A surface that mixes charged and nonpolar side chains poses a double problem: a binder must cover the nonpolar groups without stranding the neighbouring charges away from water. The site examined here, on a Halorhodospira protein annotated as "transposase and inactivated derivatives-like" (possibly one domain of it), was of this kind. All structures and binding effects were computed rather than measured, and may be mistaken.

Target sequence: MHQEVSPQGRCVRFCLTTHGRHPWLARPEAVQRLRTAFRQVARRRPLVWDAAVVLPDAVHGLWRLPPDDPDPRPRWQAAKAHCTRHLRHWPGLPRGRLWRPGVAWWDVDPEAWREALDHIHWEPVRRGLVGRPEGWRYSSYRRCLAAGLYPAGWSGPQGGA

Starting nanobody: EVQLVESGGGVVQPGGSLRLSCAASGFTFGINQMAWYRQAAGIERELIASILTDDTIYYVDSVKGRFTISRDNSENTMYLQMNSLRAEDTGLYYCARWDLFEFDYDYWGQGTLVTVSS

The predicted pose of the binder on its target:
């Protein structure tokens, strides 16, 4: 059944960044457009979010991709294109390009999966947007806390200051 | 498009067993995060077991050692084997597919009723 990516699929961590880091993402209209974009992508090229955080200037994600269709790049390309087509005329958005070209990304080995999860969920705190990770609305942290992945009062990734 | 259908509930004596099934369609089953919840009358829905994309499994303490979650990817079906059932296990059991980018929204089945009574 499984090709060569692990039977649990390929795990990739990534960051989509807005052009010029313009802070247009973390608001209801943009997040709703992102949801629609990734749902459409997932219908053609399945993907699962192990973690997600939407910051004003970036989308951080941890994906699990199926072994028989493990290339993340067409998925990012399609989602960015969808957002550009449907947002380009909204008032208050920057003129010109919405996204930085390219995607920062890397494969995540199983032993590094928890560290990746933790760092993504801590991003809103690290960026000074909130004092606690449960205070950031556009984050998978609260679901993961409810699912038992984190203790109440979790103090963030080890190795912080 | 995503569809989840639970089955296998029923009436059983304390100490008995049931096996619940969750048939899924509309997504790649084997890489999804899936969960079982239960809801007793007058109580909020409670997570009882989950299976993550890497097949890591979590159980709430009250069912640990008695319930077993599993999935069969070739049949797009998740199971919950419930042994040593107790009266407090009575409730409506739901399967769920977690979509963490939705942040607060999951895909739910309609539920299957389990009644444990003498």
């Amino acid at each position: 059944m499984h090709q060569e990516v692990s039977p649990q699929g390929r795990c990739v961590r990534f960051c989509l960044t807005t052009h010029g880091r313009h802070p247009w993402l973390a608001r209801p209209e943009a997040v709703q457009r992102l949801r629609t974009a990734f749902r459409q992508v997932a219908r053609r090229r399945p993907l699962v979010w192990d973690a997600a955080v939407v910051l004003p200037d970036a989308v951080h994600g941890l994906w699990r991709l199926p072994p028989d269709d493990p290339d993340p790049r067409p998925r990012w390309q399609a989602a960015k294109a969808h957002c550009t087509r449907h947002l380009r005329h909204w008032p208050g958005l920057p003129r010109g390009r919405l996204w930085r070209p390219g995607v920062a990304w890397w494969d995540v080995d199983p032993e590094a999966w928890r560290e990746a999860l933790d760092h993504i969920h801590w991003e809103p705190v690290r960026r000074g947007l909130v004092g606690r990770p449960e205070g950031w609305r556009y984050s998978s942290y609260r679901r993961c806390l409810a699912a038992g992945l984190y203790p109440a009062g979790w103090s963030g990734p080890q190795g912080g200051a | 498009e995503v569809q989840l259908v639970e089955s296998g509930g029923g009436v059983v004596q304390p100490g008995g067993s049931l096996r619940l099934s969750c048939a899924a369609s509309g997504f790649t089953f084997g890489i999804n995060q899936m969960a079982w919840y239960r809801q007793a009358a007058g109580i909020e829905r409670e997570l009882i077991a989950s299976i993550l994309t890497d097949d890591t499994i979590y159980y709430v303490d009250s069912v640990k050692g008695r319930f077993t979650i599993s999935r069969d990817n070739s049949e797009n079906t998740m199971y919950l084997q419930m042994n040593s059932l107790r009266a407090e296990d009575t409730g409506l059991y739901y399967c769920a597919r977690w979509d963490l980018f939705e942040f607060d929204y999951d895909y739910w089945g309609q539920g299957t009723l389990v009644t444990v009574s003498s």

Numbering is sequential along each chain, not by an antibody scheme, and residues belong to the binder unless assigned to the target. Initially, I31 of CDR1 and T53 of CDR2 lay against target V48 and R64. In CDR3, F101 sat among target L34, R35, F38, W49, A52 and V54, while E102, D104 and D106 paired with target arginines. Each step was compared with its parent, the best design up to that point.

With D104T and Y107R in CDR3, predicted binding weakened greatly. D104 had formed a salt bridge with target R137, and Y107 had only grazed target R39. The variant could not be placed reliably, perhaps because removing an acid and adding a base made the loop too positive for these arginines.

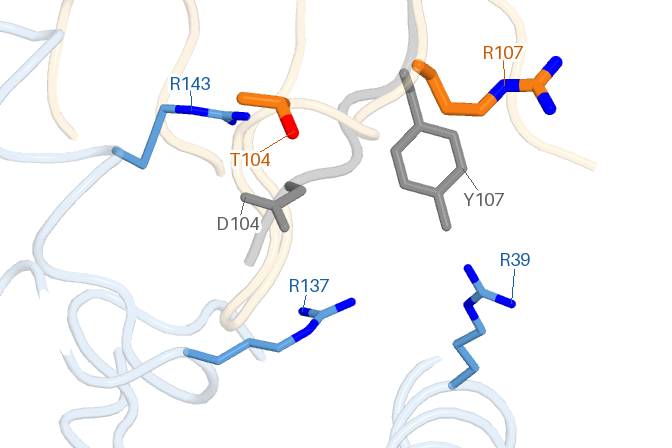
D104T and Y107R near target R39, R137 and R143, with old side chains gray, new ones orange and target residues blue. Throughout, dashed lines are the polar contacts of just the one model drawn; the text follows the consensus of the predictions, so the two can differ.

In the next step, the T56I/W98D variant was severely impaired in predicted binding. T56 in CDR2 had made no lasting contact, whereas W98 in CDR3 had rested on target A147. No dependable pose emerged. Exchanging a large ring for a small acid beside a nonpolar residue was the likelier cause, although it was not isolated.

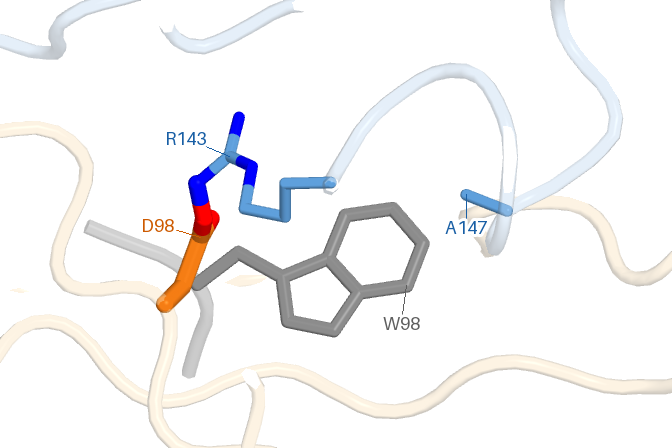
W98D with target R143 and A147.

Against the parent, the I31L/W98Y variant was predicted to bind far more weakly. I31 had touched target V48, R64, L65 and P66, and W98 had met target A147. Both substitutions were conservative, yet the binding mode became uncertain, and the earlier contacts did not explain so large a loss.

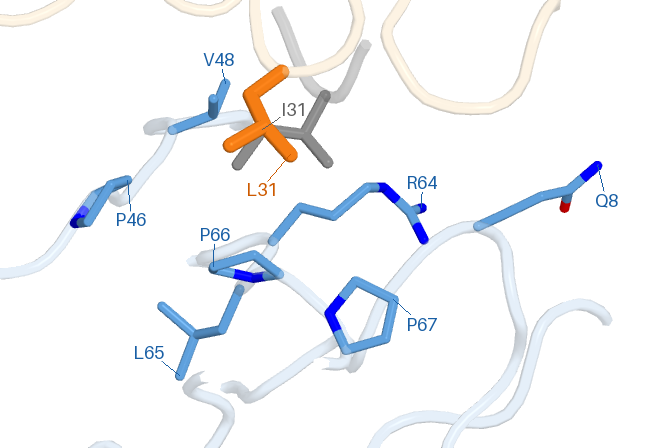
I31L among target V48, R64, L65 and P66.

With I31M in CDR1 and T53S in CDR2, the binder was predicted to grip the target better, and this variant became the parent. M31 kept the partners of isoleucine. S53 retained the hydrogen bonds to target D50 and R64 but no longer packed against target V48 or D50, and N32 also left target V48. Flexible methionine and a smaller hydroxyl-bearing residue may together have eased the fit.

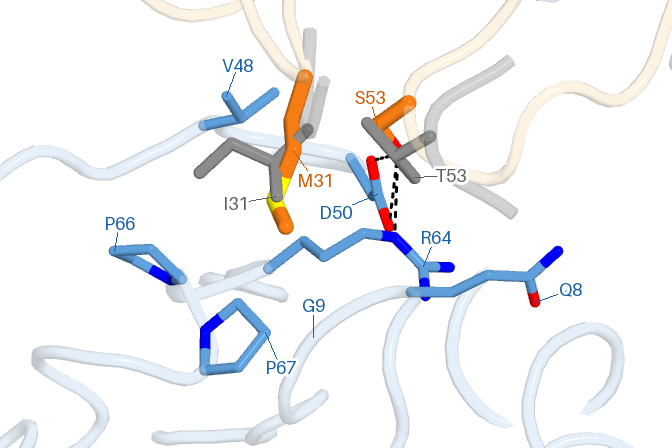
I31M and T53S with target V48, D50, R64 and P66.

With M31Y and S53E at the same positions, computed binding fell sharply. The new contacts could not be assigned. Tyrosine may have been too bulky for the space methionine filled beside target V48 and P66, and glutamate would have brought a negative charge to target D50, where serine had offered a hydrogen bond.

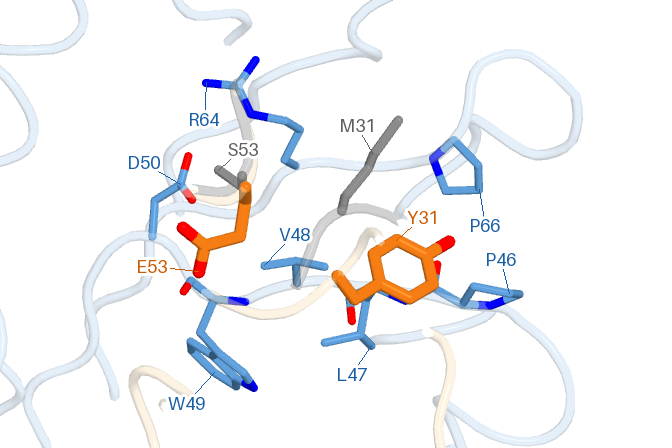
M31Y and S53E near target V48, D50, R64 and P66.

In terms of predicted binding, the T28R/L100R variant was strongly impaired. In CDR1, where T28 had lacked a steady partner, R28 reached target P66 and formed a salt bridge with target D68. In CDR3, R100 kept leucine's contacts with target W49, D50 and S140, exchanged target R143 for C144, and hydrogen-bonded to the target D50 backbone. The cost of burying a positive charge near target R143 may have outweighed these additions.

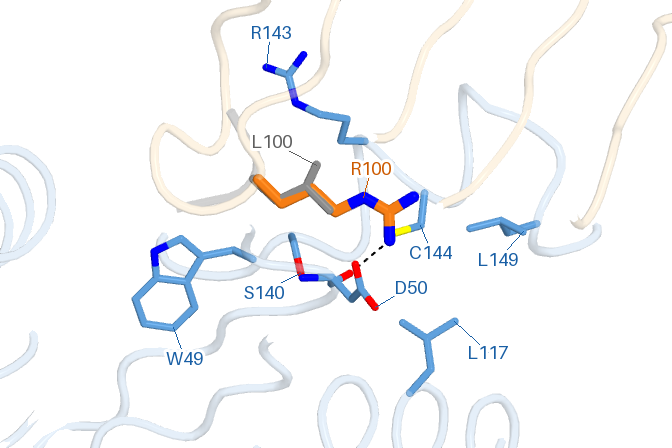
L100R with target W49, D50, S140, R143 and C144.

Relative to the parent, the S50T/F103R variant was expected to bind much more weakly. S50 in CDR2 had scarcely reached target A147, while F103 in CDR3 had lain against target A52, V54, Y138 and S139. The variant had no well-defined placement, and arginine plausibly suited that uncharged patch poorly.

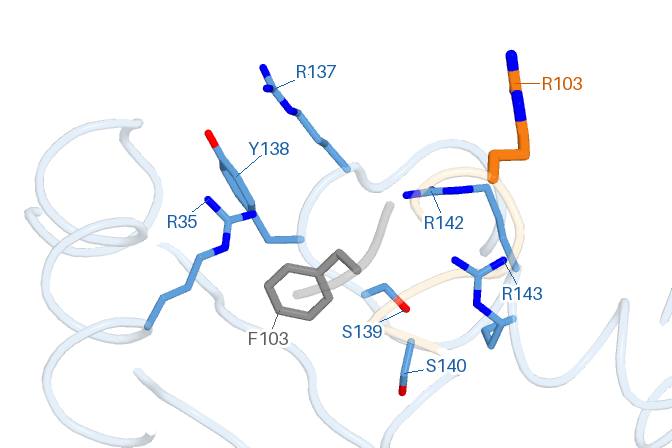
F103R near target R137, Y138, S139 and R143.

With L52F in CDR2 and L100M in CDR3, the binder gripped the target better in the prediction, and both substitutions were carried forward. L52 had touched target L149, whereas F52 lay on target C144 and A147. M100 preserved leucine's contacts and added target C144. Either or both may have covered this helical surface more fully without introducing charge.

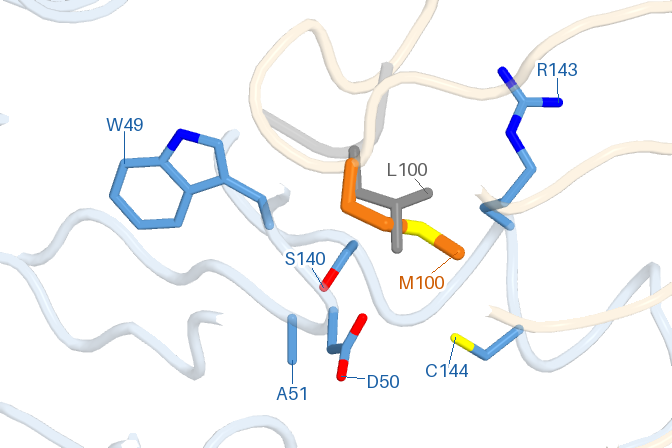
L100M with target W49, D50, S140, R143 and C144.

With E102D and F103T in CDR3, predicted binding improved, giving a new parent. D102 kept the salt bridge to target R35 but lost the one to target R39, which D99 took up. T103 made no steady contact, surrendering all of phenylalanine's packing. Meanwhile, M100 moved from target D50 to A52 and F101 gained target V31, although W98 lost target A147 and Q33 lost a bond to the target W49 backbone. The benefit may have come from the loop resettling, since the local losses did not explain it.

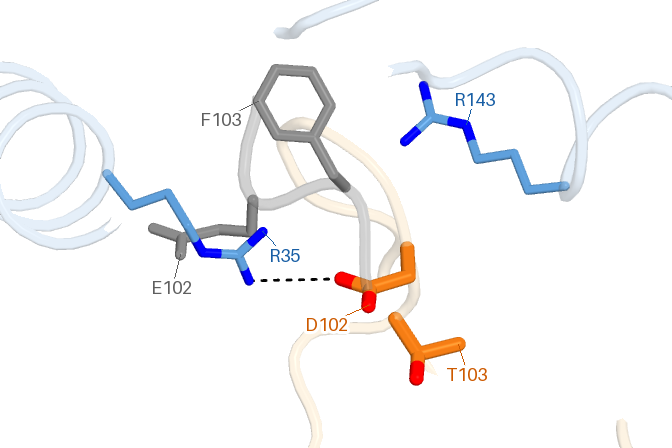
E102D and F103T with target R35 and R143.

The Q33P/W98R variant was greatly impaired in modelled binding. Q33 in CDR1 had touched target V48 and hydrogen-bonded to target D50 and R143, and W98 had leaned on that same arginine. No reliable complex was obtained. Proline could not supply those bonds, and R98 would probably have repelled target R143.

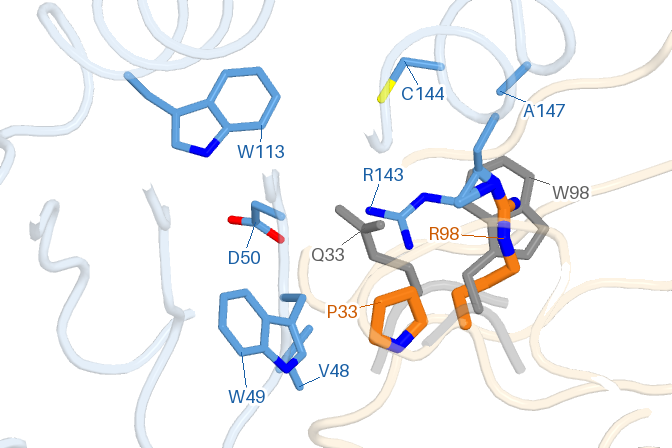
Q33P and W98R with target V48, D50 and R143.

Compared with the parent, the CDR3 variant D99W/M100I was predicted to bind far less tightly. W99 traded the salt bridge with target R39 for packing against target R39, A42, L47 and W49. I100 kept target W49 but lost target R35 and A52. Both backbone hydrogen bonds to target R143 survived, so the missing charge pair or a poorer fit of branched isoleucine may have been responsible.

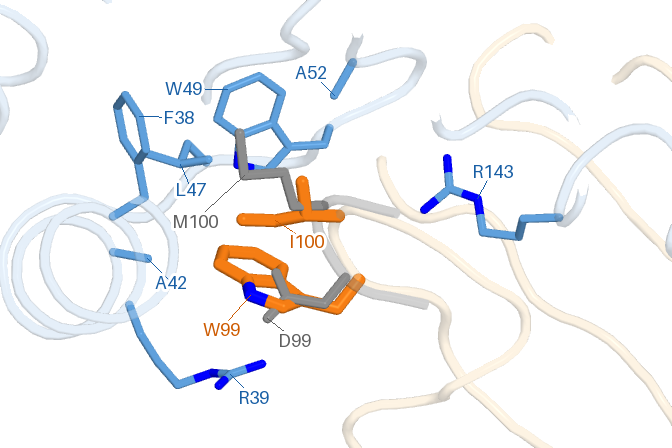
D99W and M100I with target R39, A42, L47, W49 and R143.

With W98E and D99S in CDR3, the binder's predicted grip was much worse. The substitutions removed the ring resting on target R143 and the acid paired with target R39, and left the pose unresolved. Net charge was unchanged, which suggested that packing or the exact position of the acid mattered.

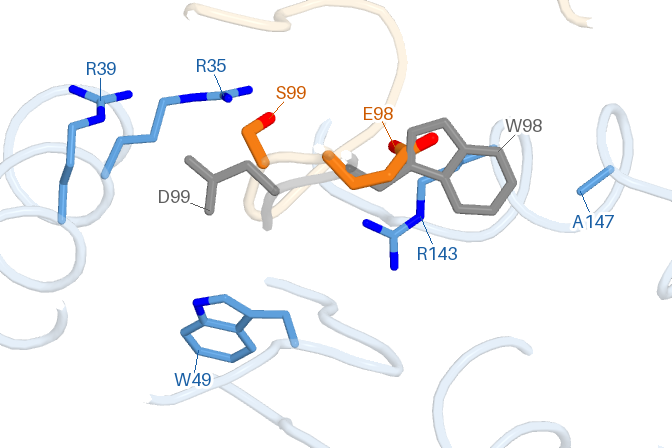
W98E and D99S with target R39, R143 and A147.

With S53D in CDR2 and D104I in CDR3, expected binding weakened greatly. S53 had hydrogen-bonded to target D50 and R64, and D104 had by now paired with target R39. The new contacts were uncertain, but D53 may have repelled target D50, and isoleucine could not form a salt bridge.

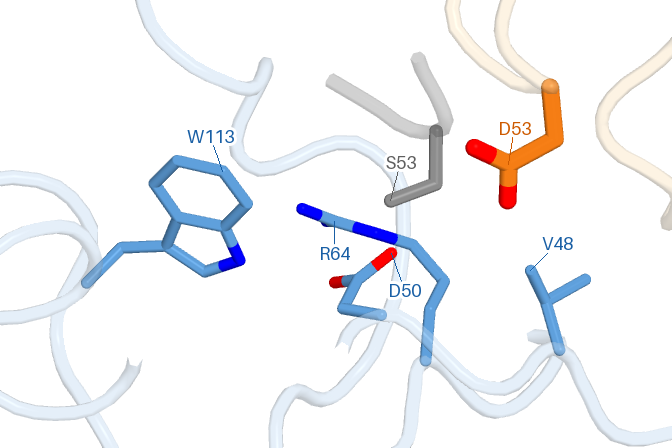
S53D with target V48, D50, R64 and W113.

As for predicted binding, the N32W/D102E variant was improved, and it became the parent. In CDR1, W32 packed against target V48, which asparagine had only brushed. In CDR3, the restored glutamate added packing to its salt bridge with target R35. Elsewhere, D54 gained target W113, W98 regained target A147 and M100 shifted back from target A52 to D50, while L47 lost target A146 and D99 lost target R39. The longer reach of either new side chain could have contributed.

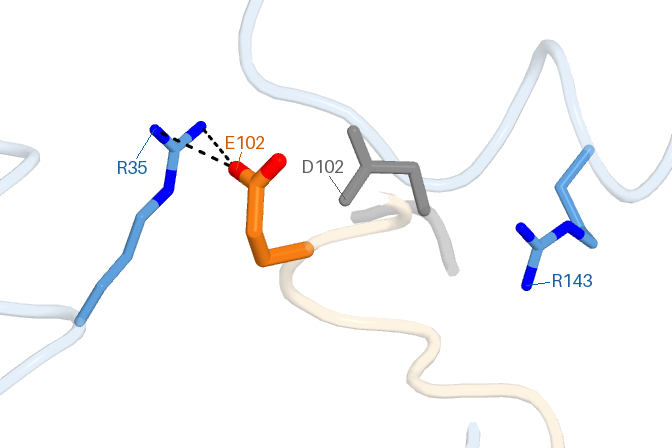
D102E with target R35 and R143.

Set against the parent, the Q33A/Y58H variant was predicted to bind about equally, and it was not retained. In CDR1, A33 gave up hydrogen bonds to target D50 and the target W49 backbone. In CDR2, H58 kept tyrosine's packing on target G148 and L149 and added a hydrogen bond to that glycine's backbone. The effects may have cancelled, or both may have been small.

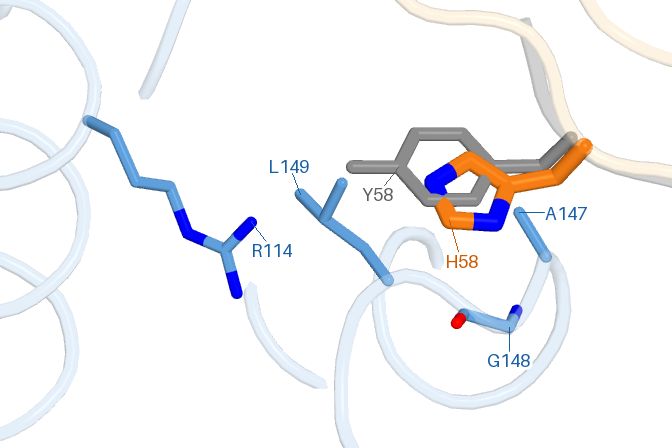
Y58H with target A147, G148 and L149.

With S53N in CDR2 and M100W in CDR3, the binder was computed to grip the target far less well. S53 had hydrogen-bonded to target Q8, D50 and R64, and M100 had fitted among target W49, D50, S140 and R143. No trustworthy pose was found, possibly because the larger side chains crowded these sites.

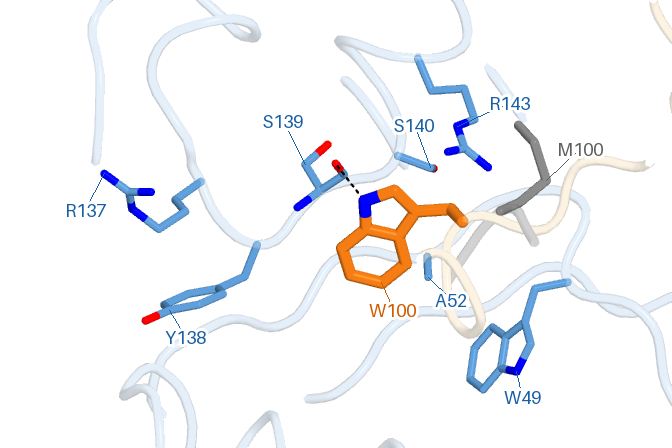
M100W with target W49, A52, S140 and R143.

With E102R and D106E in CDR3, predicted binding dropped steeply. E106 preserved the salt bridge to target R143, but R102 lost target R35 and found no stable partner. T103 and Y105 also left target R143 and R39, respectively, although Y58 gained target A147. Charge reversal beside target R35 was the more plausible cause.

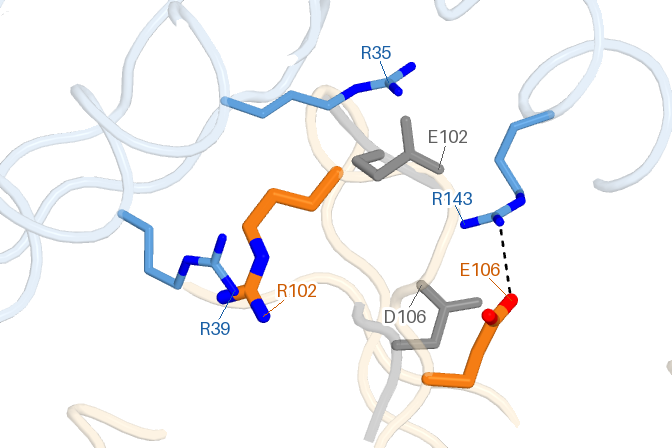
E102R and D106E with target R35, R39 and R143.

The best design was the one produced by the N32W/D102E step. It differed from the start by I31M, N32W, L52F, T53S, L100M and F103T, had a confidently modelled interface, and was predicted to bind far better.

Final nanobody: EVQLVESGGGVVQPGGSLRLSCAASGFTFGMWQMAWYRQAAGIERELIASIFSDDTIYYVDSVKGRFTISRDNSENTMYLQMNSLRAEDTGLYYCARWDMFETDYDYWGQGTLVTVSS

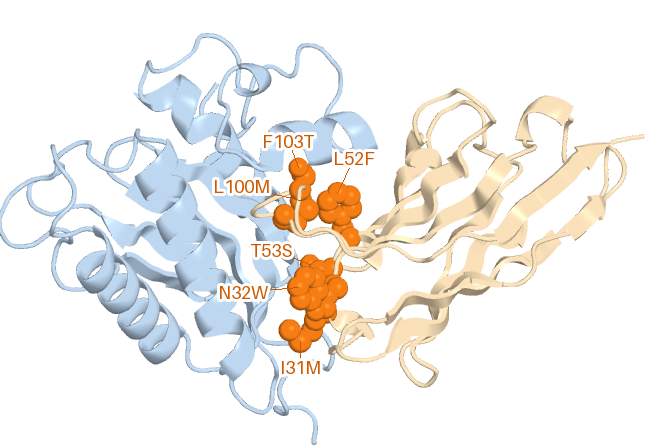
The final complex, with the target pale blue, the binder pale orange and side chains that differ from the start as orange spheres.

Because substitutions came in pairs, preferences at single positions remained inferences. The predictions favored a nonpolar core in which F101, never varied, sat by target F38 and W49, with flexible methionine beside it at position 100. Around this core they favored M31 and W32 against target V48, F52 and W98 near target A147, and a small hydroxyl side chain at 53 for target D50 and R64. Acids at 102 and 106 matched target R35 and R143, whereas the ring at 103 and the amide at 33 appeared dispensable in the pairs tested. The predictions disfavored variants that put arginine into CDR3, removed the acid at 99 or 104, replaced W98, placed leucine or tyrosine at 31, brought an acid or asparagine to 53, or set isoleucine or tryptophan at 100.